Q: A tryptophan sits at the start of a helix in the binding site of this target, a DUF86 domain-containing protein from a Phycisphaerales bacterium. How does an 87-residue minibinder meet it?

Target sequence: MPHKRDDIVILADMLAFAQEVVEFVDGKSWDEYESDTQLRRAVERSVELIGEAARRISREFENSHPDIPWNKIIVQRHRLAHEYDVLDDGIIWSVAIKYVPELITQITPIIDQHTKKSDSTH

Starting binder: HSSFSESDDEFLKELLLDFLEVLLEERIAKEESKERFRRTVELIIKVLKERLGMSEEVVERIREVVANPEEYSPEEIRKILKEFINQ

Modelled complex:
Amino acid sequence: MPHKRDDIVILADMLAFAQEVVEFVDGKSWDEYESDTQLRRAVERSVELIGEAARRISREFENSHPDIPWNKIIVQRHRLAHEYDVLDDGIIWSVAIKYVPELITQITPIIDQHTKKSDSTH
Amino acid sequence: HSSFSESDDEFLKELLLDFLEVLLEERIAKEESKERFRRTVELIIKVLKERLGMSEEVVERIREVVANPEEYSPEEIRKILKEFINQ
Repeated sequence: MPHKRDDIVILADMLAFAQEVVEFVDGKSWDEYESDTQLRRAVERSVELIGEAARRISREFENSHPDIPWNKIIVQRHRLAHEYDVLDDGIIWSVAIKYVPELITQITPIIDQHTKKSDSTH
Repeated sequence: HSSFSESDDEFLKELLLDFLEVLLEERIAKEESKERFRRTVELIIKVLKERLGMSEEVVERIREVVANPEEYSPEEIRKILKEFINQ
């Protein structure tokens, strides 16, 4: 089977984790996020899972979808040393509130169109 | 492998400026604590200057924006920070 089908399955995983992030941060501020260790751990894990899934996307798919913010969602798991923990937290926060919603916006139509084509192919 | 460290530093600069933009927007919109805002911004500036080589001239421009962020529209803040990415 073409690995493009595998890419759609991976996108579905990314969407599920991205929706968790949006739910976790809904109505929160940076001050609340910085002060809430449990919230930070939940967001960190879901953002990490998005990035892990994104790394499994084929290079062909990645190159054909440059509007998806690949570099923002793949790279953040190894940024700063622990002496700058608050800035690592801030980078993850920025990904969660700026780029995760953009990711959802970009990948949802791709998943929906693939699902609709599968159902409607006669 | 040392050739990739420059692109990693440029990307880290982008990520820190993304965070600074978020902080400035939240400061304007939600009137977050001035003391925590100030401390976090100073740490961003420290990394930009000491690890990422940002010039004192650019640092002074960042400090000017940070001192009175409400004097700028969100569009103005984004434009200014975009210039810093190119530094």

A: That is the target's Trp30, contacted by Phe19, Leu23 and Glu26 of binder helix 1. The same helix covers the target's Leu87 and Ile91 and offers acidic side chains to its Lys72 and Lys98. Helix 2 reaches the target's Asp31, Glu34, Tyr84 and Leu87. All structures and binding outcomes here are predictions, with no measurements behind them.

Q: What happens when the binder takes L15Q, R36K, P74D and I85A?

A: Predicted binding is improved, and this variant becomes the incumbent, the design that further substitutions build on. Gln15 keeps the leucine's contact with target Ile91, while its amide adds a hydrogen bond to target His78. Lys36 gives up the arginine's salt bridges to the target's Asp31 and Glu34. Positions 74 and 85, in binder helix 4, have no lasting target contact. The new hydrogen bond is a plausible cause, but no substitution is tested alone.

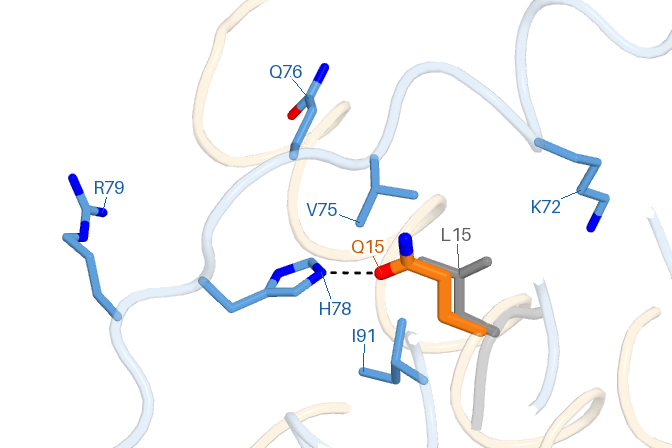
L15Q near target His78 and Ile91, with the old side chain gray, the new one orange and target residues blue. The close-ups each come from a single predicted structure, whose polar contacts are dashed; the discussion ignores those that don't recur across predictions.

Q: How about D18G with F19D?

A: The modelled interaction gets much weaker. Binder Asp18 forms salt bridges with the target's Lys72 and Lys98 and a hydrogen bond with its Tyr99, all lost with glycine. Binder Phe19 lies against the target's Trp30, Leu87 and Gly90, whereas aspartate only grazes its Ile91. The pose also shifts. Removing paired charges and placing an acid on a nonpolar patch could both contribute.

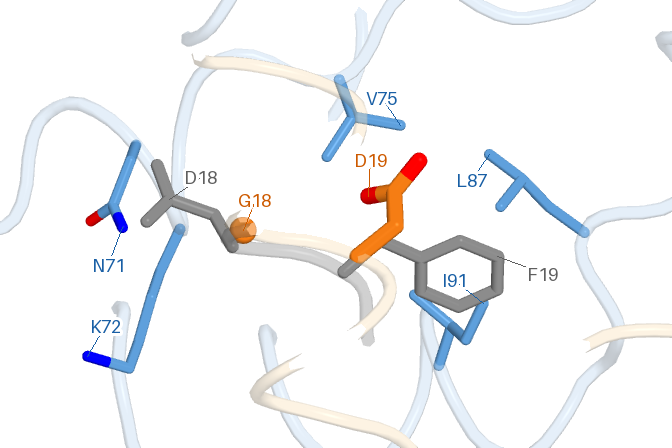
F19D and D18G near target Lys72, Leu87 and Ile91, with the old binder laid onto the new pose.

Q: What do L12M, D18N, E26A and I44F do together?

A: They make a far poorer predicted binder. Asn18 still rests on target Tyr99, but the neutral amide retains neither the salt bridges nor the hydrogen bond. Ala26 loses the glutamate's hydrogen bonds to the target's Trp30 backbone and Trp93. Met12 keeps target His78 but leaves Leu80. In helix 2, Phe44 makes fuller contact with target Leu87, which does not rescue the combination.

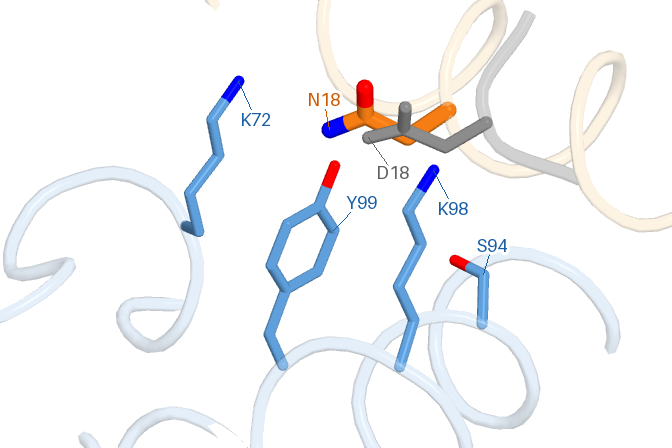
D18N beside target Lys72, Lys98 and Tyr99.

Q: And L12E, D18E, F19H and E26Q?

A: This variant underperforms badly in silico. The longer Glu18 holds the target's Lys72 and Tyr99 but misses Lys98, and Gln26 loses its position's hydrogen bonds. New ones form, from His19 to the target's Gly90 backbone and Ser94, and from Glu12 to its Arg79 backbone. These may not repay the cost of stripping water from polar groups that replace hydrophobic ones.

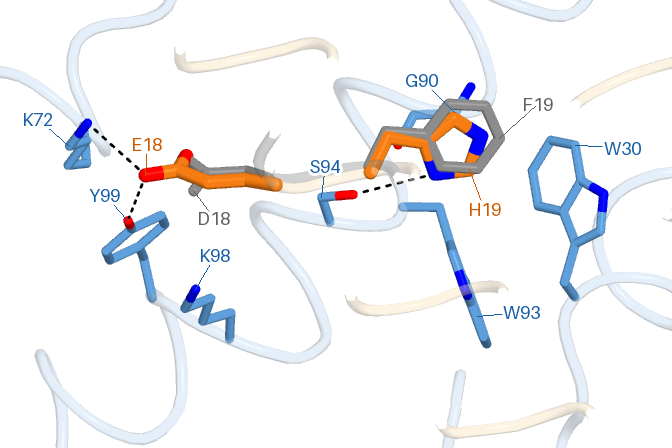
F19H and D18E among target Trp30, Lys72, Ser94 and Lys98.

Q: Where does D8H with F19Y lead?

A: Predicted binding is reduced. Tyr19 adds only a hydroxyl, yet it leaves the target's Trp30 and lies along its Leu87, Gly90, Ile91 and Ser94. His8 gains a hydrogen bond to target Gln76. Meanwhile, binder Glu14 loses its salt bridge to target Lys72, and binder Asp18 its bonds to target Lys98 and Tyr99, so a small repositioning of helix 1 may be involved.

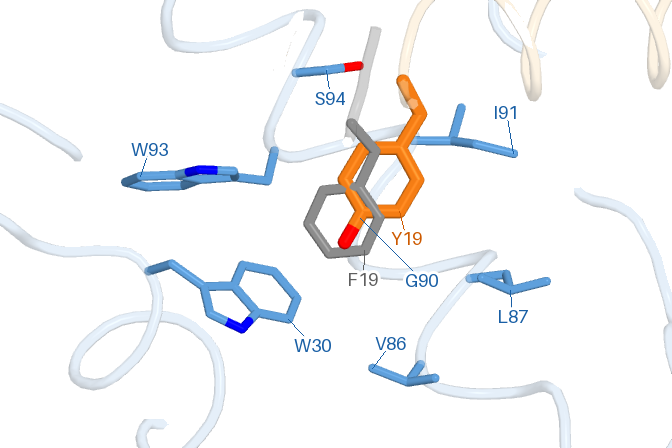
F19Y with target Trp30, Leu87, Gly90 and Ser94.

Q: What comes of Q15M and I44T?

A: The predicted effect is negative. Met15 touches target Ile91, as the starting leucine does, but lacks the glutamine's hydrogen bond to target His78. Thr44, like isoleucine, only brushes target Leu87. This fits a useful role for the Gln15 amide, although a polar threonine could also disturb the binder's own packing.

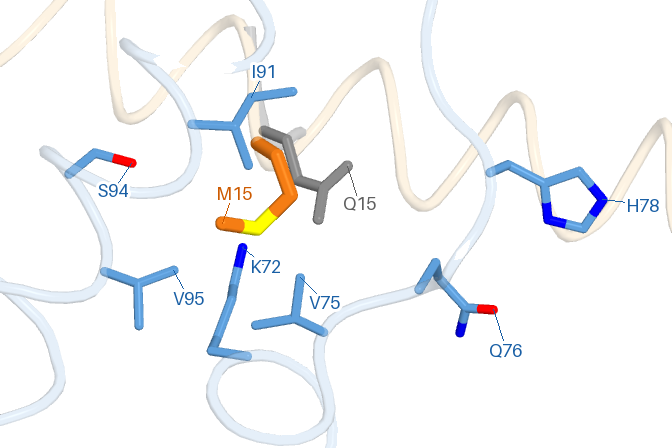
Q15M near target His78 and Ile91.

Q: How does E25L with L43M fare?

A: It outperforms the incumbent in silico and replaces it, so both substitutions carry forward. In helix 2, Met43 keeps the leucine's contacts with the target's Tyr84 and Leu87 and adds Val86; a longer, flexible side chain may fit this loop better. Position 25 has no stable target contact either way, though an indirect effect is possible. Binder Glu21 and Val22 gain nonpolar contact with target Lys98 and Ile97, respectively, while binder Phe19 and Glu26 lose hydrogen bonds to target Ser94 and Trp93.

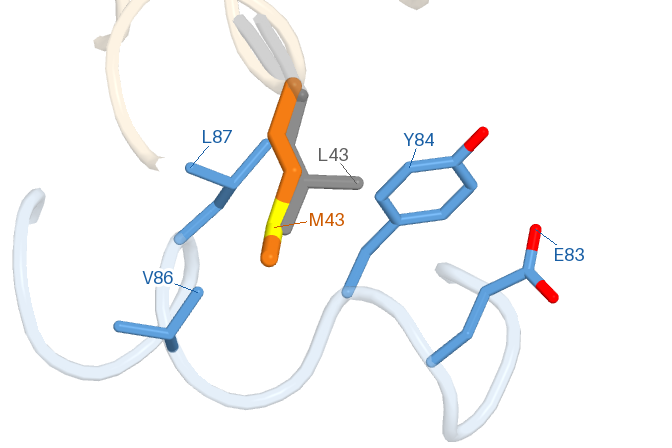
L43M beside target Tyr84, Val86 and Leu87.

Q: What is the effect of F11M and E26Y?

A: The variant is a poorer predicted binder. Met11 preserves the phenylalanine's contact with target Gln76. Tyr26 settles on target Ile97, abandoning the glutamate's contact with Ser29 and hydrogen bond to the Trp30 backbone. A carboxylate suits exposed backbone at the start of a helix, which may explain part of the loss.

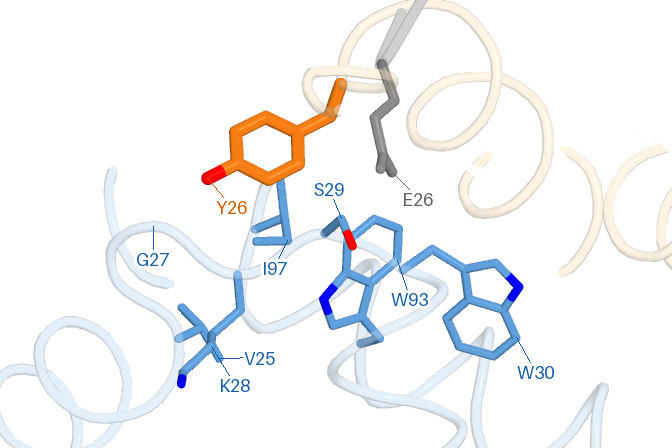
E26Y with target Ser29, Trp30 and Ile97.

Q: What about L12G plus L16E?

A: Predicted binding is sharply reduced. Gly12 has no side chain to lay against target His78. Binder Leu16 covers the target's Leu87 and Ile91, which Glu16 merely skims. A charge probably suits that greasy surface poorly, and glycine may also loosen helix 1.

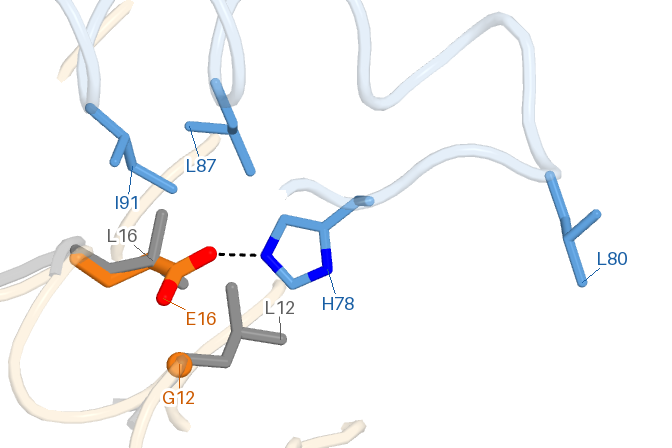
L16E and L12G near target His78, Leu87 and Ile91.

Q: And if the substitutions are F11H and E26T?

A: The predicted effect is strongly negative. His11 keeps only a glancing contact with target Gln76. The short Thr26 loses the target's Ser29 and Trp30 backbone and scarcely reaches its Ile97. Helix 1 thus seems to lose its hold toward both ends.

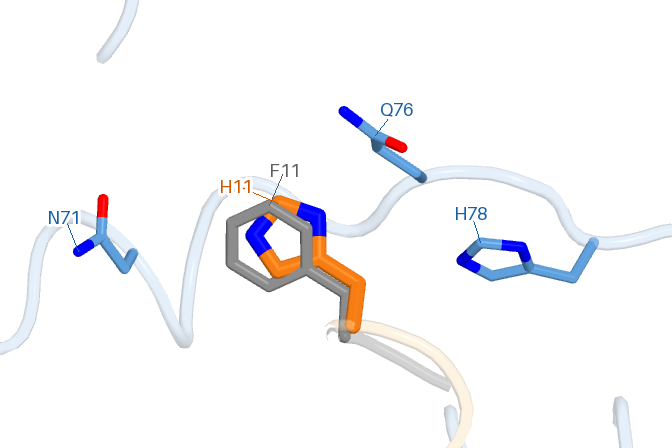
F11H beside target Asn71, Gln76 and His78.

Q: How do E21S and I44V compare with the incumbent?

A: The modelled interaction gets far weaker. Binder Glu21 lies along target Lys98 and pairs with its charge, while the small, neutral serine hardly meets it. Val44 actually makes firmer contact with target Leu87 than isoleucine does. The lost salt bridge is the more obvious suspect, though the pair cannot be separated.

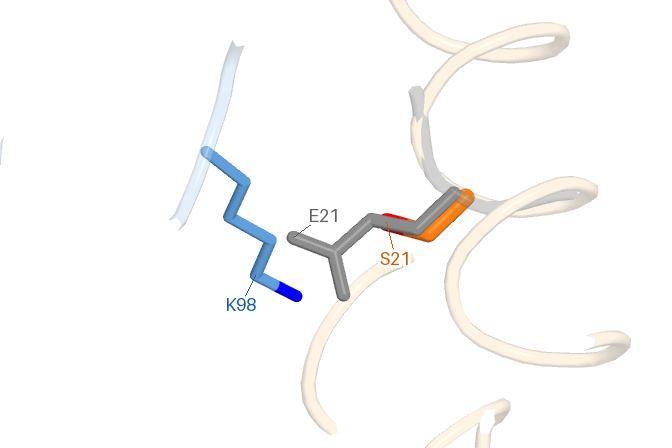
E21S next to target Lys98.

Q: What does a variant with F11E, Q15H, L23Y and K36R do?

A: It underperforms by a wide margin in silico. Glu11 lets go of target Gln76, and His15 keeps target Ile91 without the hydrogen bond to His78. Tyr23 stays on target Trp30 and adds a hydrogen bond to Asp31, while Arg36 retains the salt bridge to target Glu34 that Lys36 makes in this incumbent. The visible losses are therefore at binder positions 11 and 15.

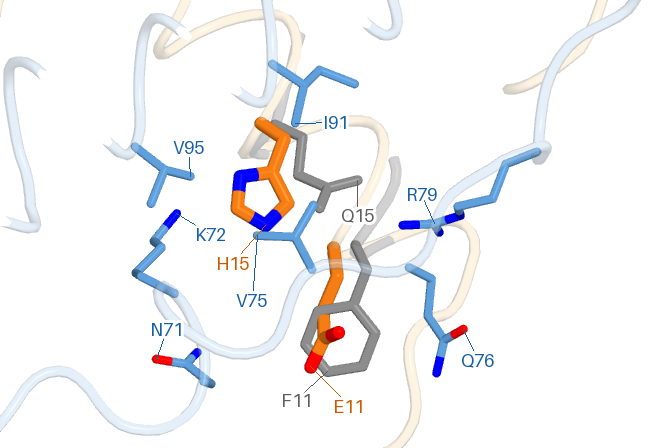
Q15H and F11E near target Gln76 and Ile91.

Q: What follows from Q15K, L23R, E26K and S33I?

A: Predicted binding is greatly reduced. In the incumbent, these binder positions meet the target's His78, Ile91, Trp30, Ser29 and Asp31. The variant cannot be placed reliably on the target, so its contacts are unknown. Adding so much positive charge while replacing hydrogen-bonding partners is a possible cause.

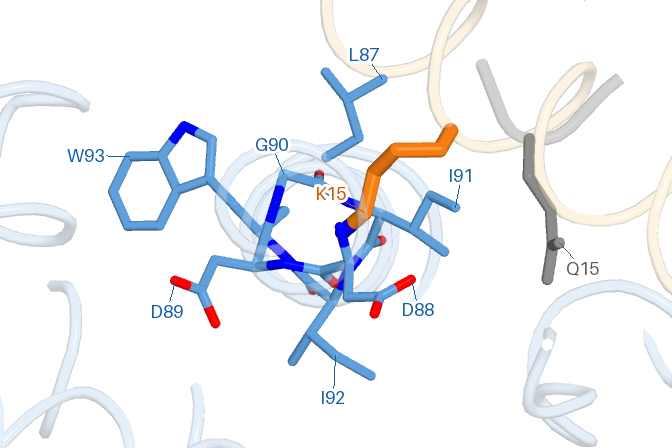
Q15K near target Leu87, Gly90 and Ile91, with the variant laid onto the earlier design's pose.

Q: How about F11Y, E21K, V22I and K36S?

A: This is a much poorer predicted binder. Lys21 puts a positive charge beside target Lys98, likely turning attraction into repulsion, and binder Asp18 also loses its bridge to that lysine. Ile22 keeps target Ser94 but not Ile97, and Ser36 drops the salt bridge to target Glu34. Hydrogen bonds from Tyr11 to the target backbone at Asn71 and Ile74 do not make up the difference.

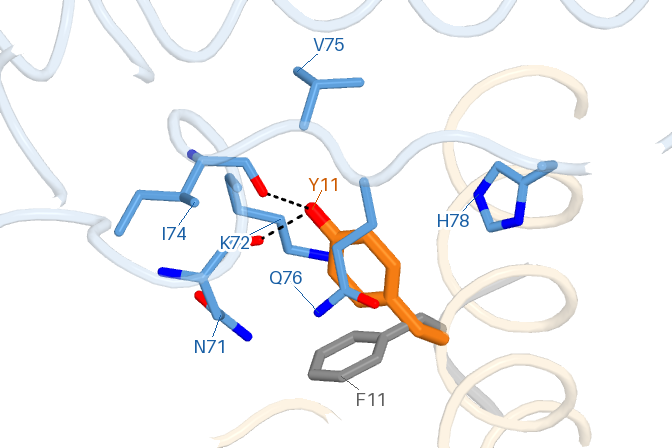
F11Y with target Asn71, Ile74 and Gln76.

Q: What happens with L12Y and M43F?

A: Predicted binding is essentially unchanged, and the incumbent stays. Tyr12 keeps target His78 and adds Ile91. Phe43 keeps the target's Tyr84, Val86 and Leu87 and adds Glu83. Both positions appear to have room for a ring, but the extra contact brings no clear benefit.

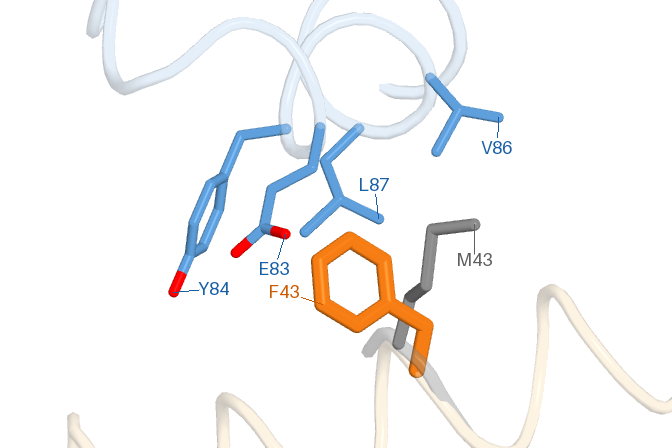
M43F beside target Glu83, Tyr84, Val86 and Leu87.

Q: And F19Q with K46R?

A: The modelled interaction becomes much weaker. Gln19 stays by target Gly90 and hydrogen-bonds to the Leu87 backbone, but loses the ring's nonpolar contact with Trp30 and Leu87. In helix 2, Arg46 turns a faint contact with target Tyr84 into a close one with a hydrogen bond. Again, new polar bonds seem unable to replace the phenyl ring.

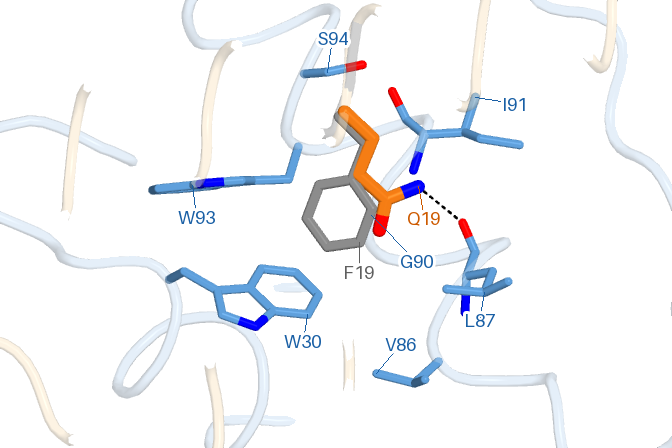
F19Q among target Trp30, Leu87 and Gly90.

Q: What do D8E and R51N change?

A: The predicted effect is about neutral, and neither is kept. Binder Asp8 only brushes the target's Gln76 and His78, and Glu8 is similarly marginal. Asn51 loses the arginine's slight contact with target Leu80. Both sit at the rim, where little seems to be at stake.

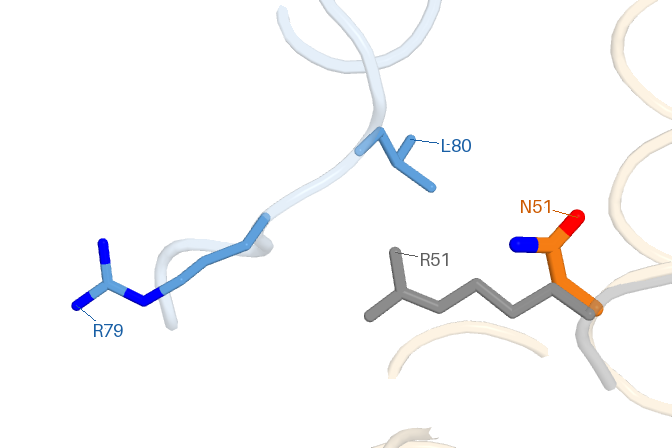
R51N near target Arg79 and Leu80.

Q: Which design is best overall?

A: The incumbent carrying L15Q, E25L, R36K, L43M, P74D and I85A. It is a far better predicted binder than the start, and its interface is modelled with confidence.

Final binder: HSSFSESDDEFLKEQLLDFLEVLLLERIAKEESKEKFRRTVEMIIKVLKERLGMSEEVVERIREVVANPEEYSDEEIRKILKEFANQ

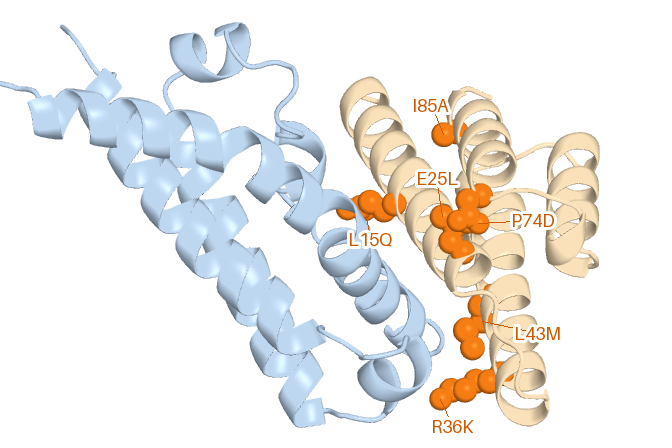
The whole final complex, with the target pale blue, the binder pale orange and side chains that differ from the start as orange spheres.

Q: So what does this target want from a binder?

A: The predictions favor a helix with a hydrophobic center and well-placed polar groups around it, though each position's role is inferred from combined substitutions. At the center, binder Leu16, Phe19, Val22 and Leu23 cover the target's Trp30, Leu87, Gly90, Ile91 and Ile97. Every variant replacing Phe19, even with tyrosine, is a poorer predicted binder.

Alongside, they favor acids at binder positions 14, 18 and 21, facing the target's Lys72 and Lys98, with Asp18 reaching both. They also favor binder Gln15 for target His78, Glu26 for the target's Trp30 backbone, and Phe11 against target Gln76. Binder position 12 suits leucine or tyrosine, and position 43 methionine or phenylalanine against the target loop from Tyr84 to Leu87.

They disfavor polar or charged side chains at binder positions 16 and 19, glycine on the contact face, and neutralizing or reversing the acids that face the lysines. An added hydrogen bond is not expected to pay off when it costs that central hydrophobic contact or those salt bridges.